The target is a SPOR domain-containing protein from Streptomyces. Its site is a stretch of β-sheet with adjoining loops, where aromatic and aliphatic side chains lie among charged ones.

Target sequence: MSTLTAQMSSDGGPWRLYVVLYGESEWPTARFASGPVPTGADRREALAALGYEVVPGAEWAWIEDSQKPDDDSTPVVLIAAVDVREQEEVTA

The binder is a 121-residue nanobody (VHH), starting as: QWQLVESGGGLVQAGGSLRLSCTASGFRVSKKAMAWYRQTAGNEREWVAFITILGRLPYAKSVKGRFTISRDNAKNTVYLQMNSLKPEDTAVYYCATDGWDPDRGTGKLYWGQGTPVTVSS

The predicted pose of the binder on its target:
């Protein structure tokens, strides 16, 4: 079972979560309604719907940047990331 | 506006080495997943190597042990060191970053224009 990375980010609007698939040019993506940062439970539910789960013991890492990388007066950009793995097939 | 510019491609004999460079504009390579892909004529692009945002360095099976991805954050540049090159490594090599984009909202890769590599036997 391979470890992959899920990433979640926002540009000030709705948060988007996606799983980086090394062999693909399009990646599974979930969108959240506009509003606050998705909770840990929200993220787990979205990942499960995409067929993934957080690797046991993995924690979300948060990365901060500026919209213009050389200008820290521009809006903050936030990215979250976590190690995930494919869920075993479950009859739905 | 994001831009990725690849360079360093060329003609090399089998067994030789090349280092490809990809310089990014509009974002920091340290804040994005970065990747190299390659494409031969008539085929789909195939992934070669990634630096994930968490710092993992996965490689395609066909290049593991021969190719090394790395980055220089001060130069905002990602490298692909290609050693022990084989004729089957001949392709156009593309730099790519994770596809998140405020305007697009998809998980698609964002691509450079590519740099051709030819490995002669």
């Amino acid at each position: 079972m391979s470890t992959l990375t899920a990433q979640m980010s926002s540009d000030g609007g709705p948060w988007r979560l996606y799983v980086v698939l090394y062999g693909e040019s399009e990646w599974p993506t979930a969108r959240f309604a506009s509003g606050p940062v998705p909770t840990g439970a929200d993220r787990r539910e979205a990942l499960a719907a995409l067929g993934y789960e957080v690797v046991p013991g993995a924690e979300w890492a948060w990365i901060e940047d500026s919209q213009k990388p050389d200008d820290d007066s521009t809006p903050v950009v936030l990215i979250a990331a976590v190690d995930v793995r494919e869920q075993e097939e479950v009859t739905a | 506006q994001w831009q990725l510019v690849e360079s360093g491609g060329g003609l090399v004999q089998a067994g030789g080495s090349l280092r490809l460079s990809c310089t990014a504009s509009g974002f920091r390579v340290s804040k994005k997943a970065m990747a190299w892909y390659r494409q031969t004529a008539g085929n789909e692009r195939e992934w070669v190597a990634f630096i994930t945002i968490l710092g993992r360095l996965p490689y395609a099976k066909s290049v593991k042990g021969r190719f090394t991805i790395s980055r220089d954050n001060a130069k905002n540049t990602v490298y692909l060191q290609m050693n022990s090159l084989k004729p089957e490594d001949t392709a156009v090599y593309y730099c790519a970053t994770d596809g998140w984009d405020p305007d697009r909202g998809t998980g698609k890769l964002y691509w450079g224009q590519g740099t051709p590599v030819t490995v002669s036997s």

Nothing here is tested in the laboratory: structures and effects on binding are all computed predictions. Numbering is sequential along each chain and follows no antibody scheme.

At the start, the binder's CDR2 lies on target strand residues including T5, I63 and A81, its framework meets target Y22, and CDR3 reaches target W27. Each step makes one mutation in the template, the best binder so far.

Step 1. P102 in CDR3 only grazes target R16. What does P102F do?

Result: Predicted binding is unchanged, and the template stays. F102 also just grazes R16, although binder W100 gains contact with target T29. The ring seems to find little to rest on.

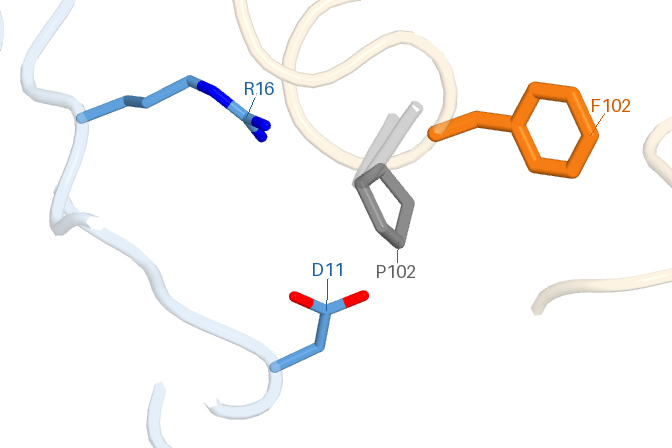
P102F near target D11 and R16, with the old side chain gray, the new one orange and target residues blue. Dashes in these pictures mark polar contacts in a single prediction; the discussion ignores those that don't recur across predictions.

Step 2. I53 in CDR2 sits against target Q7, I63 and I79. How does I53H fare?

Result: It ranks worse. The variant cannot be placed reliably on the target, so its contacts are unknown. A polar ring probably suits this largely aliphatic patch poorly.

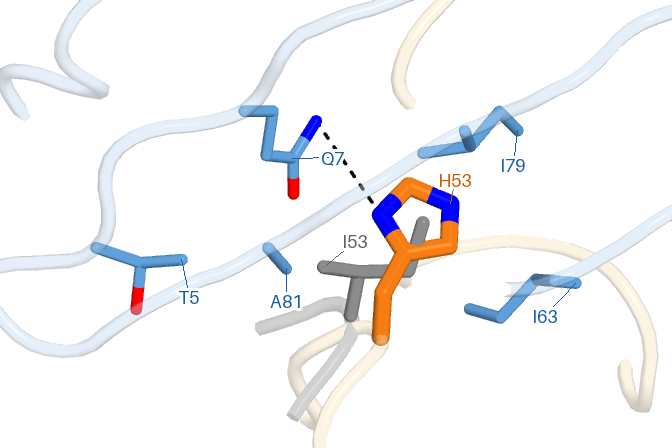
I53H with target Q7, I63 and I79.

Step 3. L109 in CDR3 lightly brushes target W27. What follows from L109I?

Result: The predicted effect is neutral, and leucine stays. I109 rests against target S25 and W27, suggesting that either aliphatic shape serves here.

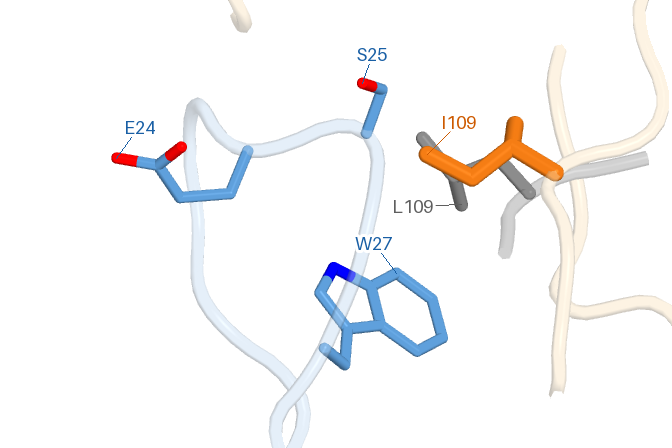
L109I beside target E24, S25 and W27.

Step 4. L54 in CDR2 covers target T5, A81, V82 and D83. What happens with L54Y?

Result: Predicted binding is greatly reduced, and no dependable binding arrangement emerges. Tyrosine may be too bulky for the space over these strands.

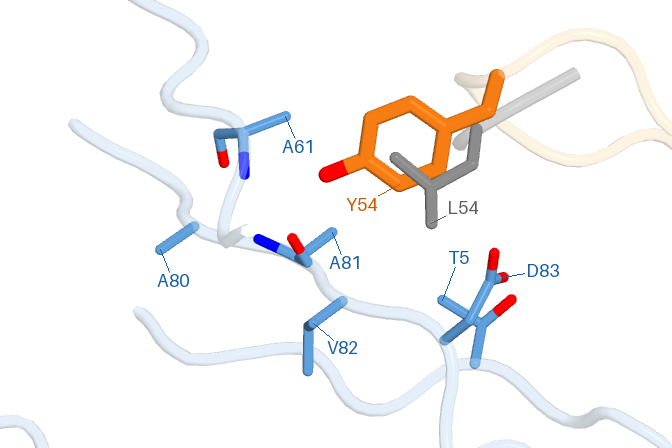
L54Y laid onto the template's pose, near target T5, A81, V82 and D83.

Step 5. How does L54K fare at the same leucine, over target T5, A81, V82 and D83?

Result: The variant ranks worse, and its placement is also uncertain. Even with target D83 nearby, a flexible, charged lysine apparently cannot replace leucine's compact nonpolar packing.

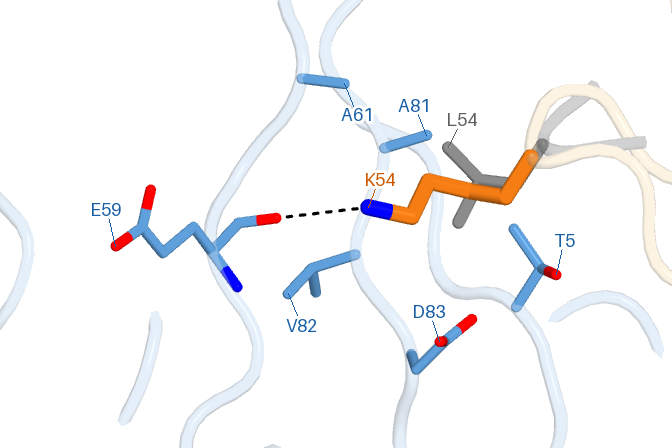
L54K with target T5, E59, A81 and D83.

Step 6. G107 in CDR3 has only marginal contact with target W27. What is the effect of G107S?

Result: Predicted binding is improved, and this variant becomes the template. S107 lies against target Y18, and its backbone hydrogen-bonds to target T29 and the backbone of W27. Binder R104 gains a salt bridge to target E26, though binder D101 brings a like charge close to E26. Since the hydrogen bonds use its main chain, serine may help by settling the loop in this template.

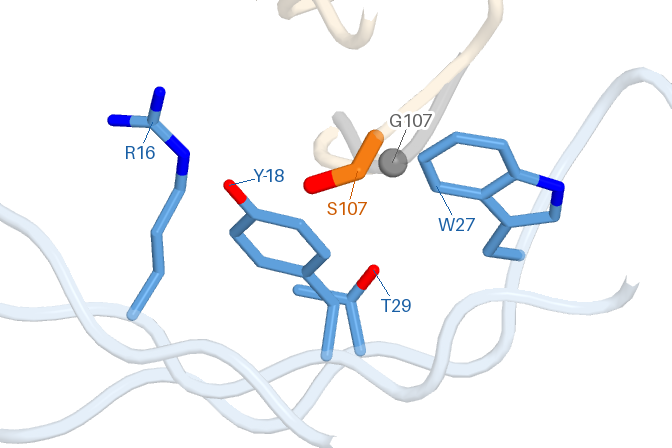
G107S among target R16, Y18, W27 and T29.

Step 7. T106 in CDR3 skims target E26, W27 and T29. How does T106I compare?

Result: It ranks better and is carried forward alongside S107. I106 packs against target E26, and binder S107 adds contact with target W27. Binder D101 is no longer close to E26, while binder Y37 loses its hydrogen bond to the target Y22 backbone. Isoleucine plausibly covers the nonpolar stem of E26, and reduced charge repulsion may contribute.

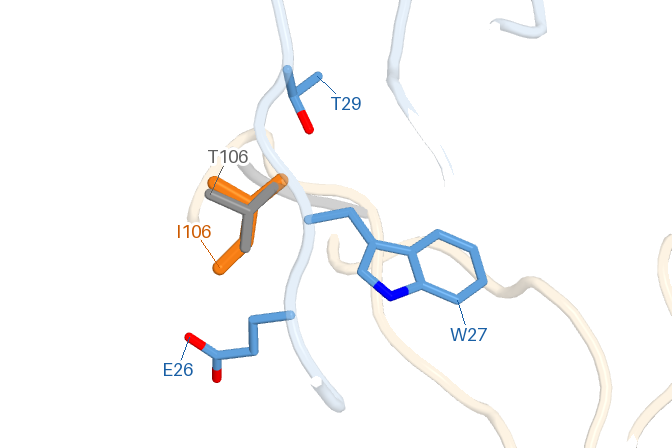
T106I beside target E26, W27 and T29.

Step 8. In this template, L54 contacts target T5, A81 and V82. What does L54I do?

Result: The modelled interface deteriorates. I54 keeps T5 and A81 but loses V82, and binder I53 trades target I79 for A81. Together with tyrosine and lysine, this suggests that leucine's shape matters as well as its hydrophobicity.

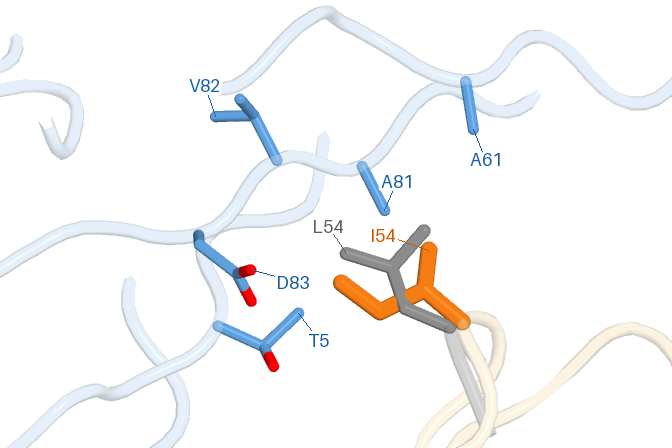
L54I with target T5, A81 and V82.

Step 9. F50 in CDR2 rests on target V20, Y22 and W27. What comes of F50I?

Result: The predicted effect is strongly negative. I50 retains only Y22, although binder S107 gains a hydrogen bond to target T29. The broad phenyl ring probably spans a hydrophobic cluster that isoleucine cannot.

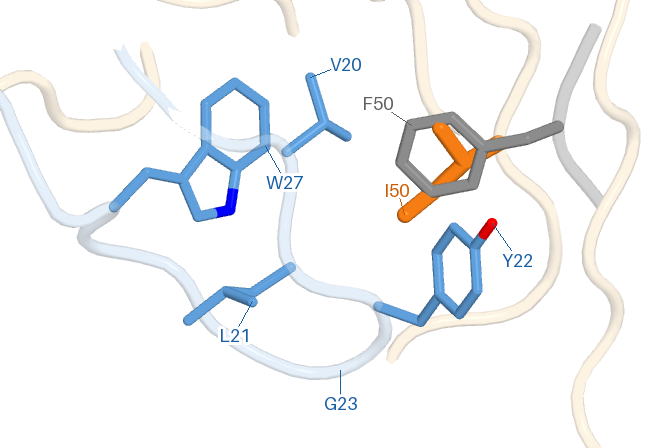
F50I near target V20, Y22 and W27.

Step 10. L109 now lies against target S25 and W27 and shares a backbone-to-backbone hydrogen bond with S25. How does L109H fare?

Result: It ranks far worse. H109 still touches both residues, but the S25 bond gives way to one with the target E24 backbone. In CDR2, L54 gains target D83 and I53 loses target I79. Histidine may disturb the backbone pairing along this loop.

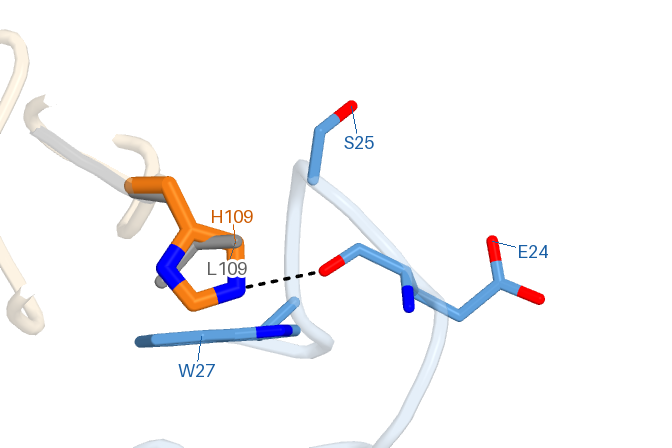
L109H with target E24, S25 and W27.

Step 11. D98 in CDR3 hydrogen-bonds to target Q7 and touches target W27. What happens with D98W?

Result: The modelled interface deteriorates sharply. W98 keeps W27 but loses the Q7 bond. Also gone are binder R104's salt bridge to target E26 and the hydrogen bonds from binder Y37 and S107 to the target backbone at E24 and W27, respectively. The large indole likely displaces its surroundings.

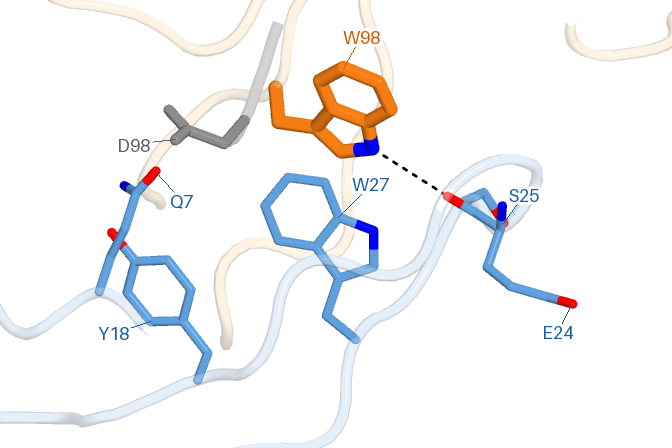
D98W among target Q7, Y18 and W27.

Step 12. K31 in CDR1 lies along target I63 and D65 and hydrogen-bonds to the target E64 backbone. What does K31S do?

Result: Predicted binding is essentially unchanged, so lysine stays. S31 hydrogen-bonds to D65, which binder R28 now also touches, while binder I53 loses target I79. The gains may simply offset the losses.

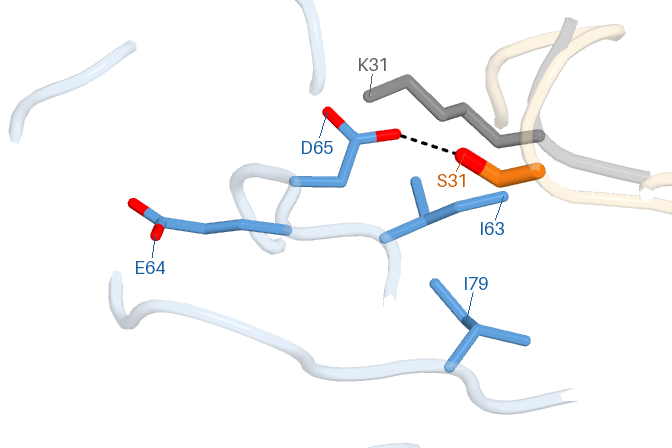
K31S beside target I63, E64 and D65.

Step 13. I53 still contacts target Q7, I63 and I79. What is the effect of I53E?

Result: Predicted binding is much reduced, with no trustworthy placement from which to read contacts. As with histidine, polarity seems unwelcome here, and burying a full charge would cost more.

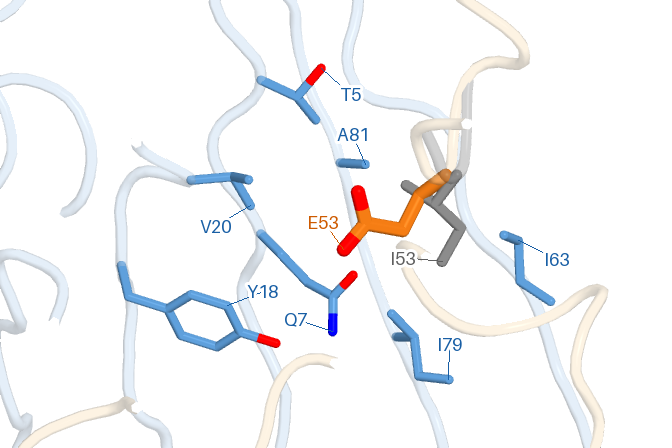
I53E with target Q7, I63, I79 and A81.

Step 14. W100 in CDR3 spreads over target R16, T29 and R31. How does W100Q compare?

Result: The predicted effect is negative. Q100 touches R16 and hydrogen-bonds to it and to target D11, but loses T29 and R31. Binder I53 also loses target I79. The new polar bonds probably cannot replace a flat ring lying against arginine side chains.

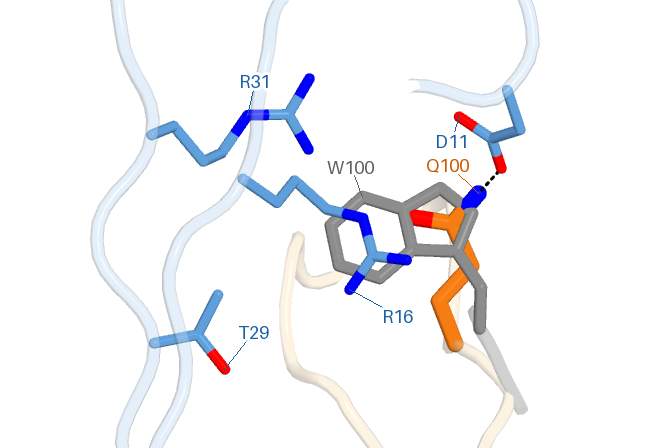
W100Q near target D11, R16, T29 and R31.

Step 15. Binder F27 in CDR1 just reaches target P69. What follows from F27W?

Result: This variant ranks worse. The tryptophan still hardly meets P69, so local contacts do not explain the drop. An indirect effect is possible, as binder W100 loses packing with target T29 and binder S107 with target W27.

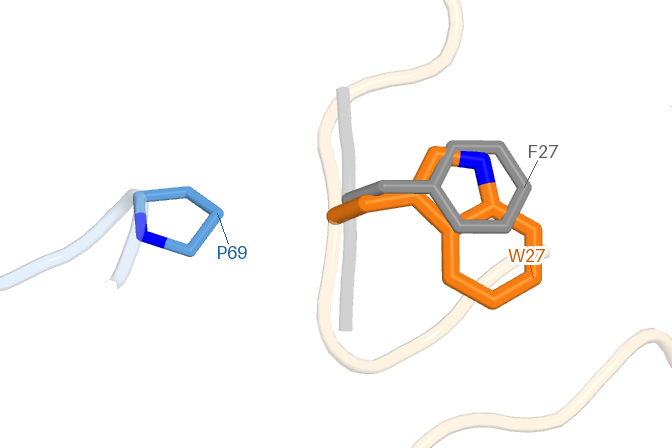
F27W beside target P69.

Step 16. S107 touches target Y18 and W27, and its backbone hydrogen-bonds to target W27 and T29. What does S107G do with I106 next to it?

Result: The predicted effect is positive, and the variant becomes the template. G107 gives up serine's packing but keeps the backbone bonds, while binder W100 picks up target Y18. Binder Y37 switches its hydrogen bond from the target E24 backbone to that of Y22, and binder I53 loses target I79. Perhaps I106 now holds the loop in place, making serine unnecessary and its space more useful to W100.

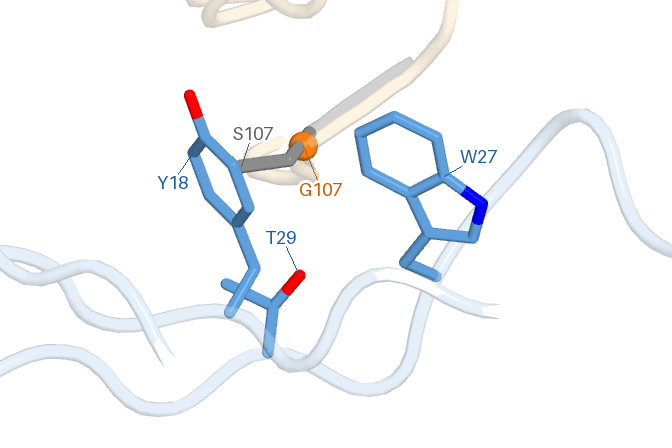
S107G with target Y18, W27 and T29.

The best design in the series is the one from step 16. With glycine back at 107, it differs from the start only by T106I, yet ranks far better.

Its sequence: QWQLVESGGGLVQAGGSLRLSCTASGFRVSKKAMAWYRQTAGNEREWVAFITILGRLPYAKSVKGRFTISRDNAKNTVYLQMNSLKPEDTAVYYCATDGWDPDRGIGKLYWGQGTPVTVSS

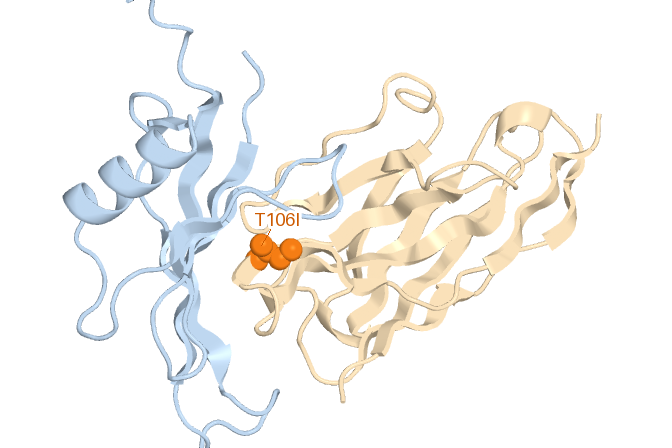
The whole final complex, with the target pale blue, the binder pale orange and the T106I side chain as orange spheres.

For this target, the predictions favor a CDR3 whose backbone pairs with target S25 and W27 through binder L109 and G107. They favor isoleucine at 106 against target E26, which also forms a salt bridge with binder R104. The preference at 107 depends on its neighbor: serine beside T106, glycine beside I106. Binder position 98 does best with the small, polar aspartate, bonded to target Q7 and Y18, and position 100 with a broad aromatic ring over target R16, Y18, T29 and R31.

In CDR2, they favor closely fitted nonpolar side chains: aromatic F50 on target V20 and Y22, aliphatic I53 on target Q7 and I63, and L54 on target T5, A81 and V82. Binder positions 31 and 102 tolerate the mutations tried, as 109 does isoleucine in the starting design. The predictions argue against polar or charged residues at 53 and 54, a different branching at 54, loss of the ring at 50 or 100, histidine at 109, and added bulk at binder positions 27 or 98.